Minibinder designs against a Treponema Se/S carrier-like protein

The binder covered one face of a target helix and the edge of a neighbouring strand, a surface that ran from aromatic side chains through an aliphatic middle to a charged end. The target was a putative Se/S carrier protein-like domain-containing protein from Treponema, possibly just one domain of it.

Target sequence: MNNEYLITFHTHFQALTCMRILEKNGLVKNGSVVIKLIPVPREVSSSCGTAVRLNLKKDIVFDKNYFNEIERDEFFKLGEDGKYIPV

Starting minibinder, 93 residues: SRREHRRLVRAVLARARRELGEEAERNPRAVSFLVRVFAGMLVLVPPEERTRAALDDLLADAWRYYEQAYDVEVPPGLYLRIRAVARRVAREQ

The predicted pose of the binder on its target:
């Protein structure tokens, strides 16, 4: 099953800051969550053209509360039809 | 503010293009990305937290993340020249 999330931002600085914070997370360091800065997918509307993609191993639960102190815009989950759905 | 951010991005980008010439024209997305990250720092981070070390670390991370995002190599010479422009602009602010 696809366990992929997308975070959008208002500025490139926010996207970079998010990446810098996530790289310190133990689940990212051990490979349970793979993060990558990507161009925002065409189907997603965003004022900033750069997003963070997270790919989580099957046992890892996405927790929006981890991001309460990280400035961002919206969260999306990749649906089974290949479309990003707001979450 | 968003208006201040946009103004700063335009000013720094124009300056970078003038100083870097053809290399900037050959790498427009890399230049734009690095400039936008830098401009965000100037708008969103208080001056007392915008040390030379913080600027250098930010731009080094931005360079690395850009290469990952687009699966490309950005010329180190271009990166260093953008950093030099950013350092001068930061001092002028």
């Amino acid at each position: 099953m696809n366990n992929e999330y997308l975070i959008t931002f208002h500025t490139h600085f926010q996207a970079l800051t998010c990446m810098r914070i996530l790289e310190k997370n133990g689940l990212v360091k051990n490979g349970s969550v793979v993060i990558k800065l990507i161009p925002v997918p065409r189907e997603v509307s965003s004022s900033c053209g750069t997003a963070v993609r997270l790919n989580l191993k099957k046992d890892i639960v996405f927790d929006k509360n981890y991001f309460n102190e990280i400035e961002r815009d919206e969260f999306f989950k990749l649906g089974e039809d290949g479309k990003y759905i707001p979450v | 503010s968003r208006r201040e951010h946009r103004r700063l991005v335009r000013a720094v980008l124009a300056r970078a293009r003038r100083e870097l010439g053809e290399e900037a024209e050959r790498n427009p997305r890399a230049v734009s990305f690095l400039v936008r990250v830098f401009a965000g720092m100037l708008v969103l981070v208080p001056p007392e937290e915008r040390t030379r070390a913080a600027l250098d670390d930010l731009l080094a991370d931005a360079w690395r993340y850009y290469e990952q995002a687009y699966d490309v190599e950005v010329p180190p010479g271009l990166y260093l020249r953008i950093r030099a422009v950013a350092r001068r602009v930061a001092r002028e602010q």

In the starting model, the binder's third helix lay against target His12 and Phe13. Its fourth helix ran along target Phe13, Leu16, Met19, Arg20 and Glu23 and reached Leu37 and Pro39 on the strand. Every structure and binding outcome here was computed, and none was measured. Each design was made from the running best and compared with it.

Design 1. According to the structural model, P28R+L44A increased binding to the target. Position 28, in the binder's third helix, had no lasting contact with the target as either proline or arginine. Further along that helix, Ala44 lay against target Phe13, as Leu44 had. A methyl group may have been enough beside the ring, or removing proline may have steadied the helix, but neither swap was tried alone. Both were carried forward in the new running best.

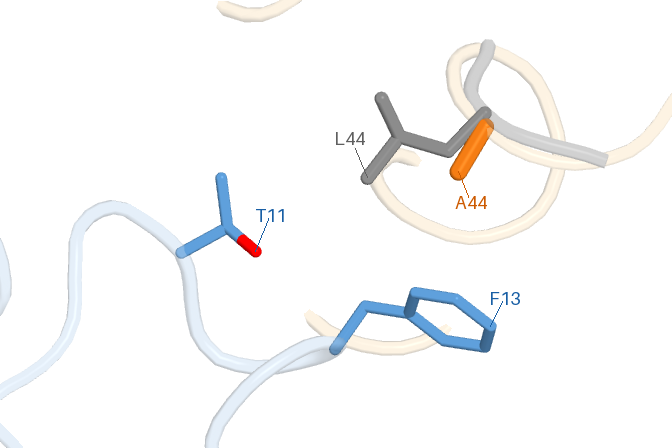
L44A is shown near target Thr11 and Phe13, with the old side chain gray, the new one orange and target residues blue, as in all the close-ups. Only one of the repeated predictions is pictured each time, with dashes for its possible hydrogen bonds; a bond that most other predictions lack is treated as absent in the text.

Design 2. Carrying D61E, the binder was predicted to attach much less firmly. Asp61, in the binder's fourth helix, had formed a salt bridge with target Arg20. Glutamate kept that bridge and also leaned against the arginine, while binder Ala62 lost touch with target Leu16. The right charge was apparently not enough, and the extra methylene may have nudged the helix away from its nonpolar contacts.

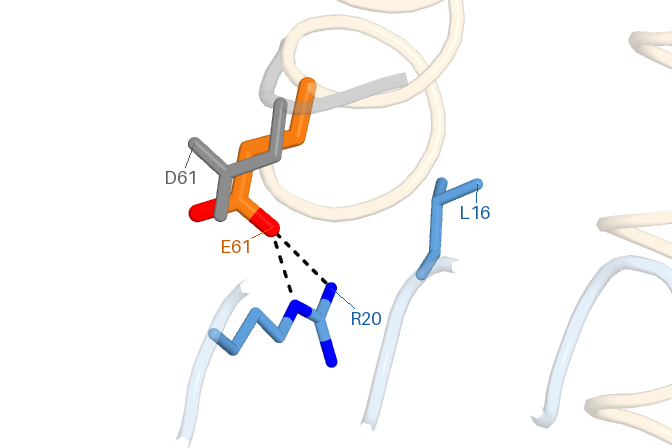
D61E is shown with target Leu16 and Arg20.

Design 3. For predicted binding, A44G was harmful. Binder Ala44 had rested on target Phe13, and glycine, with no side chain, gave up that contact. Glycine also tends to loosen helices, so lost packing and added flexibility could both have contributed. Alanine was retained.

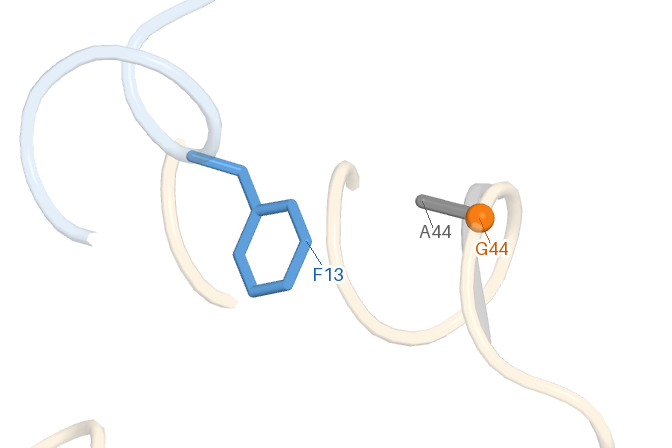
A44G is shown with target Phe13.

Design 4. For the binder carrying D61N, the modelled association was strongly disfavored relative to the running best. Asparagine, about the size of aspartate but neutral, touched target Arg20 without forming a salt bridge. Binder Asp57 paired with the arginine instead, which evidently did not compensate. Together with D61E, this suggested that position 61 needed both a negative charge and a short reach.

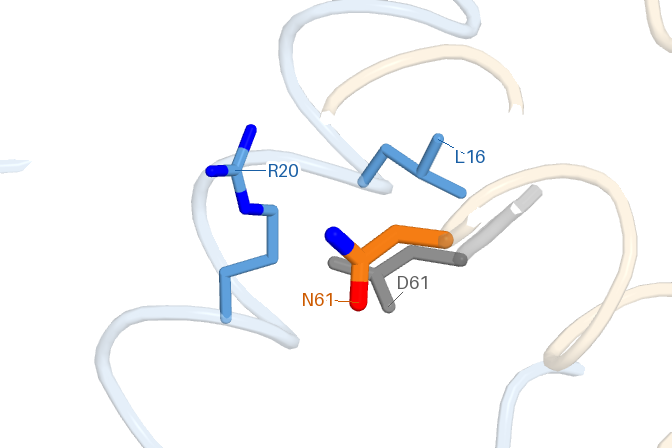
D61N is shown with target Leu16 and Arg20.

Design 5. The model indicated that D61R+A69K sharply decreased binding. Binder Asp61 had paired with target Arg20, and binder Ala69 had sat against target Leu37. The variant could not be placed reliably on the target, so its contacts were unknown. Arginine facing arginine would be expected to repel, and lysine is long and charged for a site beside a leucine, but the two effects could not be separated.

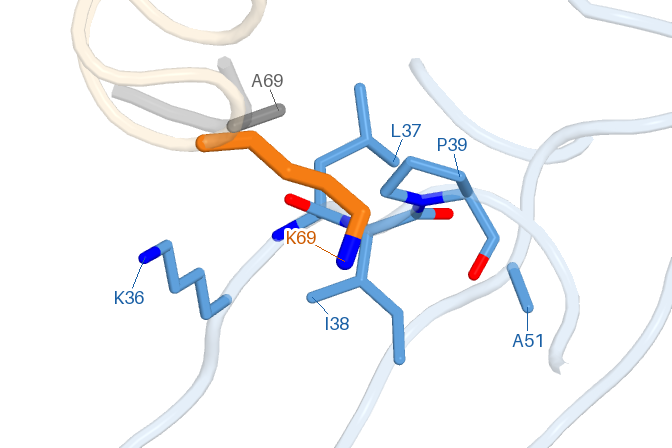
A69K is shown with target Lys36, Leu37, Ile38, Pro39 and Ala51, with the variant laid onto the earlier design's pose.

Design 6. With V45A, the binder was expected to attach about as firmly as before. Val45, in the loop after the binder's third helix, had touched target Phe13, and the shorter alanine no longer did so consistently. That contact seemed to contribute little. The running best kept valine.

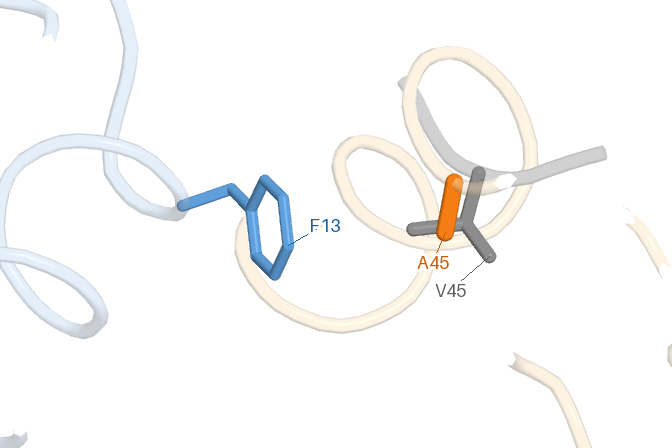
V45A is shown with target Phe13.

Design 7. M41W was beneficial for computed binding. Methionine and tryptophan both met target Phe13 from the binder's third helix, but the indole offered a broad, rigid aromatic face that plausibly suited the phenyl ring better. Nearby contacts shifted too: binder Leu58 picked up target Leu16, while binder Phe33 left Leu16 and binder Val45 drew back from Phe13. Trp41 joined the running best.

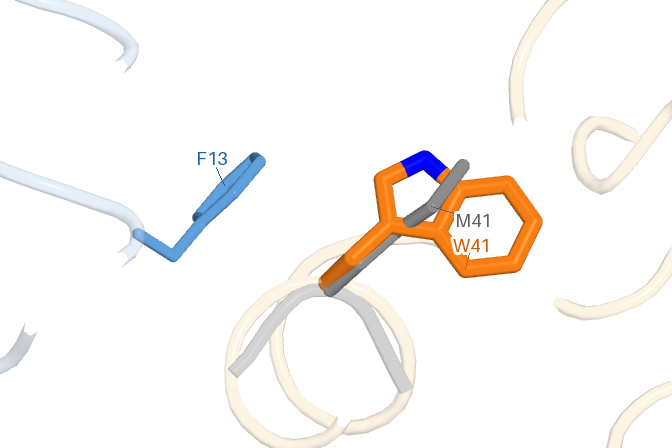
M41W is shown with target Phe13.

Design 8. With Y65I, the predicted association was favored over the running best. Tyr65, in the binder's fourth helix, had spanned target Leu16, Met19, Arg20, Glu23 and Leu37 and made a hydrogen bond to Glu23. Isoleucine gave up that bond and the Arg20 contact but kept the rest, and binder Asp61 settled against Arg20. A compact aliphatic side chain probably fitted the leucine and methionine patch well enough to outweigh the lost hydrogen bond. Ile65 was carried forward.

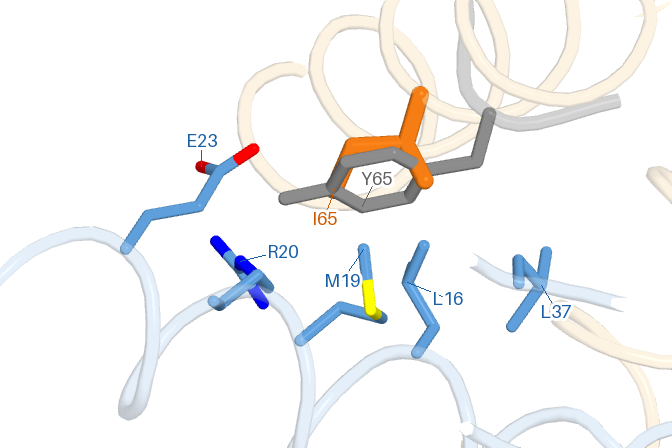
Y65I is shown with target Leu16, Met19, Arg20, Glu23 and Leu37.

Design 9. In the model, R64E greatly decreased binding. Arg64, in the binder's fourth helix, had formed a salt bridge with target Glu23, whereas glutamate found no stable partner on the target. The reversal removed an attraction and put a negative charge near an acidic residue, either of which could explain the drop.

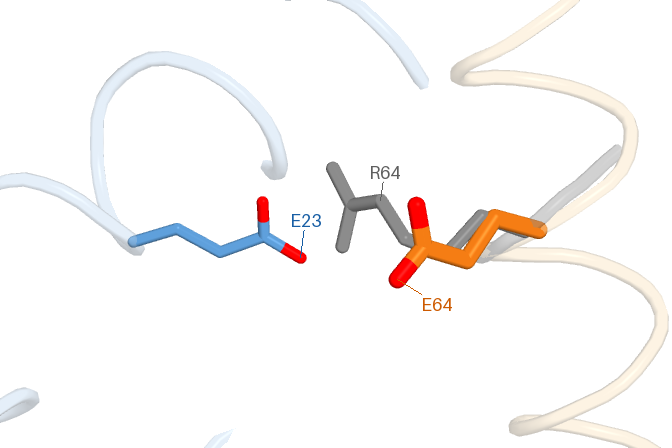
R64E is shown with target Glu23.

Design 10. Carrying V45A+R64I, the binder was predicted to hold the target far less firmly. Binder position 45 only grazed target Phe13, before and after. Ile64 could not replace the arginine's salt bridge to target Glu23, and binder Ile65 also lost contact with that residue. Since V45A alone had mattered little in an earlier background, R64I was the likelier cause. This suggested that losing the bridge was costly even without charge repulsion.

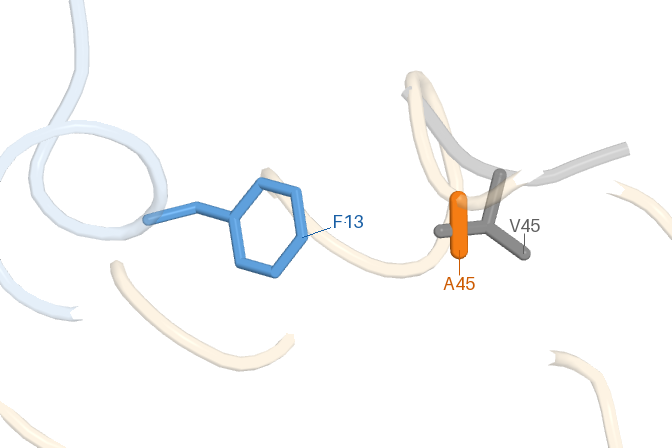
V45A is shown with target Phe13.

Design 11. For modelled binding, I65K was very harmful. Lysine still touched target Leu16, Met19 and Leu37, and it formed its own salt bridge to target Glu23. However, binder Arg64 lost its bridge to Glu23, and binder Asp61 ended up close to that like-charged residue. The lysine seemed to displace an existing pairing while bringing charge onto a nonpolar patch.

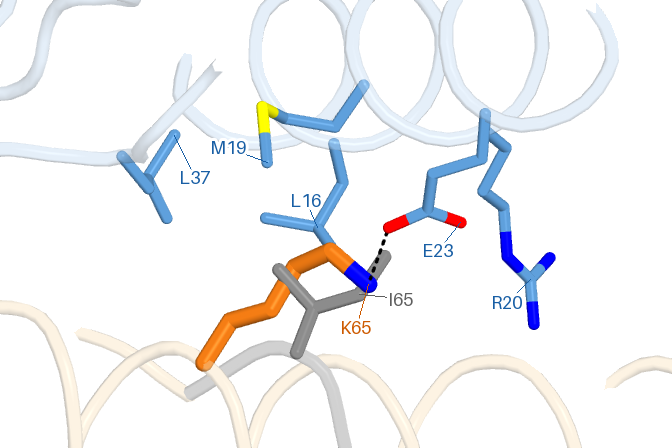
I65K is shown with target Leu16, Met19, Arg20, Glu23 and Leu37.

Design 12. For the binder carrying D61M, the computed association was heavily disfavored relative to the running best. Methionine lay against target Leu16 and Arg20 but could not keep the aspartate's salt bridge. Binder Leu58 and Ala62 both lost Leu16, and binder Ile65 lost target Met19. As with glutamate, a longer side chain here appeared to disturb the packing of its neighbours.

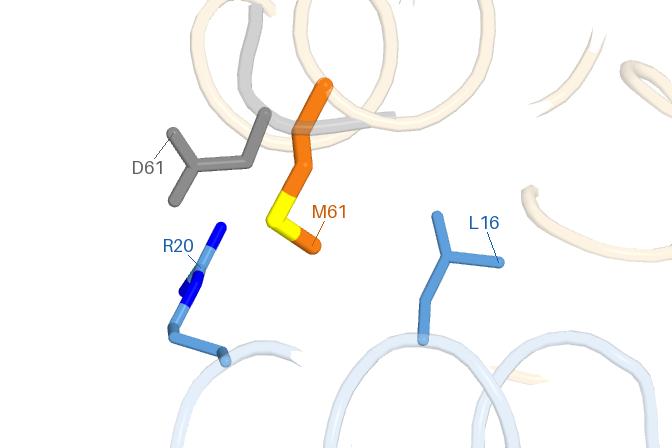
D61M is shown with target Leu16 and Arg20.

Design 13. According to the model, A69I decreased binding by a wide margin. Ala69, in the binder's fourth helix, had touched target Leu37, and isoleucine reached Pro39 as well. Elsewhere, binder Phe33 lost Leu37, Val37 lost target Leu16, and Ile65 lost target Met19. The branched side chain probably acted as a wedge, gaining local contact while propping the rest of the interface open.

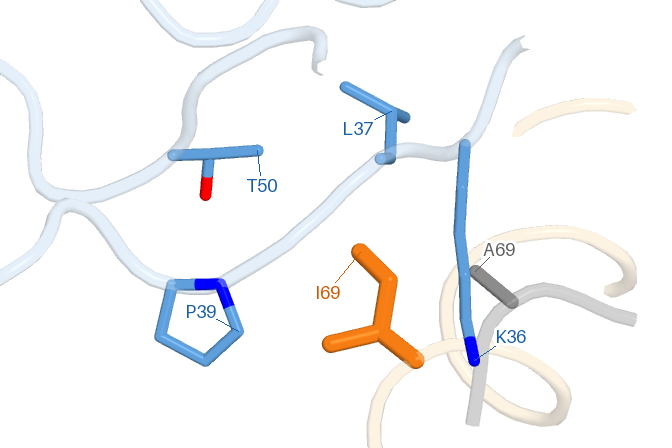
A69I is shown with target Lys36, Leu37, Pro39 and Thr50.

Design 14. With L58F+R64Y, the binder was expected to attach much less firmly. Binder Leu58 had nestled against target Phe13 and Leu16, and binder Arg64 had paired with target Glu23. The model gave no trustworthy arrangement for the new complex. Tyrosine lacked the charge for that pairing, which alone might account for the result, so the effect of phenylalanine at 58 remained unknown.

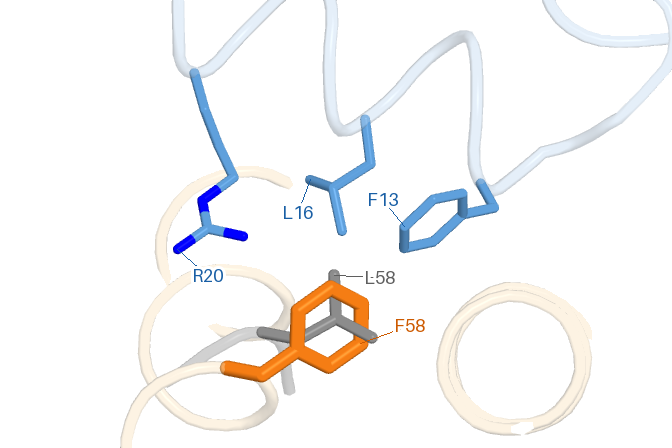
L58F is shown with target Phe13, Leu16 and Arg20.

Design 15. P47R+I65R was very harmful to predicted binding. Binder position 47, in a loop, stayed clear of the target with either residue. Arg65 bridged to target Glu23 and still touched Leu37, but gave up the isoleucine's contacts with Leu16 and Met19. Binder Arg64 lost its salt bridge, and binder Leu58 and Ala62 lost Leu16, although binder Arg2 gained a hydrogen bond to target His10. The resemblance to I65K pointed toward position 65, without excluding a contribution from P47R.

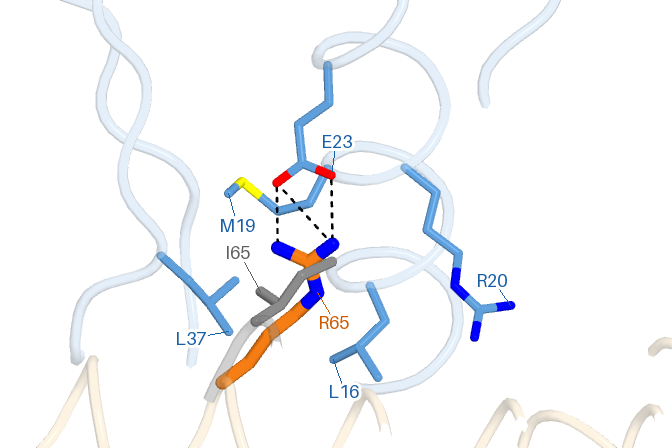
I65R is shown with target Leu16, Met19, Arg20, Glu23 and Leu37.

Design 16. With D57E, the modelled association was on par with the running best. Both acids, one turn before Asp61 in the binder's fourth helix, only brushed target Arg20. The same lengthening that had been costly at 61 was tolerated here, presumably because this position sat at the rim. Asp57 was retained.

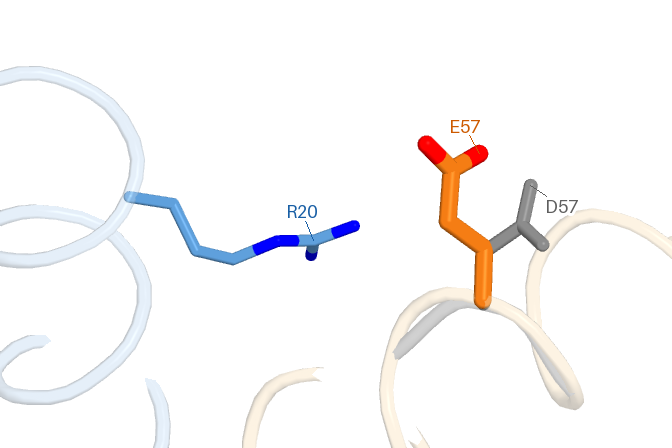
D57E is shown with target Arg20.

Design 17. In the structural model, L58M left binding essentially unaffected. Like leucine, methionine at binder position 58 touched both target Phe13 and Leu16. A flexible nonpolar side chain of similar volume apparently did the same job. The running best kept leucine.

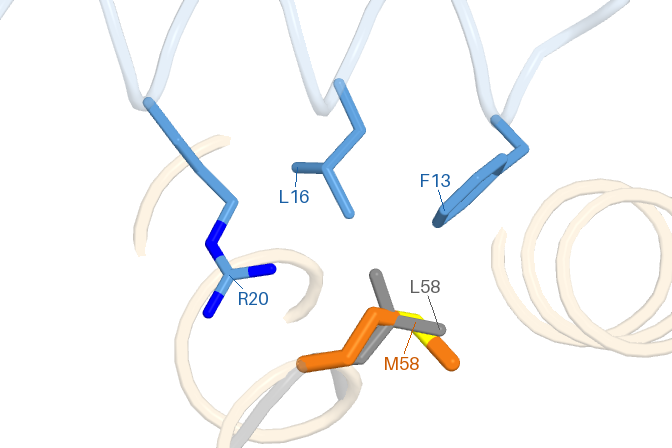
L58M is shown with target Phe13, Leu16 and Arg20.

Design 18. Carrying W41I, the binder was predicted to attach far less firmly. Isoleucine still met target Phe13, and binder Val45 moved back against the ring. However, binder His5 lost target Thr11, and binder Val37 and Leu58 lost target Leu16. Being nonpolar was evidently not sufficient at 41, where a short, branched side chain probably covered the ring less well and let the binder shift.

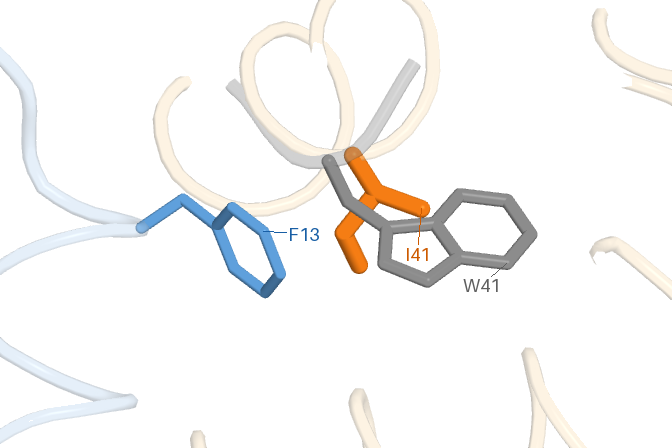
W41I is shown with target Phe13.

The best design overall was design 8, carrying P28R+M41W+L44A+Y65I. Its predicted binding was far better than that of the starting design, and its interface was modelled with confidence.

Final sequence: SRREHRRLVRAVLARARRELGEEAERNRRAVSFLVRVFAGWLVAVPPEERTRAALDDLLADAWRIYEQAYDVEVPPGLYLRIRAVARRVAREQ

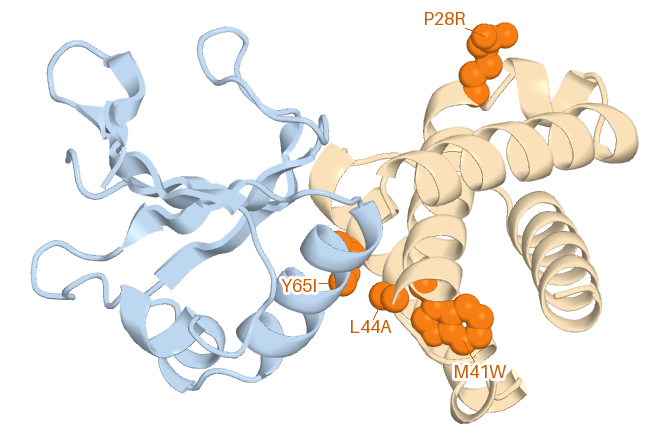
The whole final complex is shown with the target pale blue, the binder pale orange and the side chains that differ from the start as orange spheres.

For this target, the predictions favored a close-fitting nonpolar core with salt bridges along one edge. Against target Phe13, they preferred tryptophan at binder position 41 over methionine or isoleucine, and alanine at 44 over glycine. Leucine or methionine served at 58, between target Phe13 and Leu16. Compact, nonpolar Ile65 best suited the patch formed by target Leu16, Met19 and Leu37, and small Ala69 suited the space beside Leu37. At the charged edge, the predictions favored binder Asp61 opposite target Arg20 and binder Arg64 opposite target Glu23.

Binder Phe33, Arg36 and Val37 around target His12, Ala62 on Leu16, Tyr70 on Pro39 and His5 on Thr11 completed the interface, but were never varied. Binder positions 45 and 57 tolerated conservative swaps. The predictions argued against lengthening or neutralizing Asp61, removing the positive charge at 64, placing a positive charge at 65 and adding bulk at 69. A new local contact was often outweighed, it seemed, by what the same swap disturbed nearby.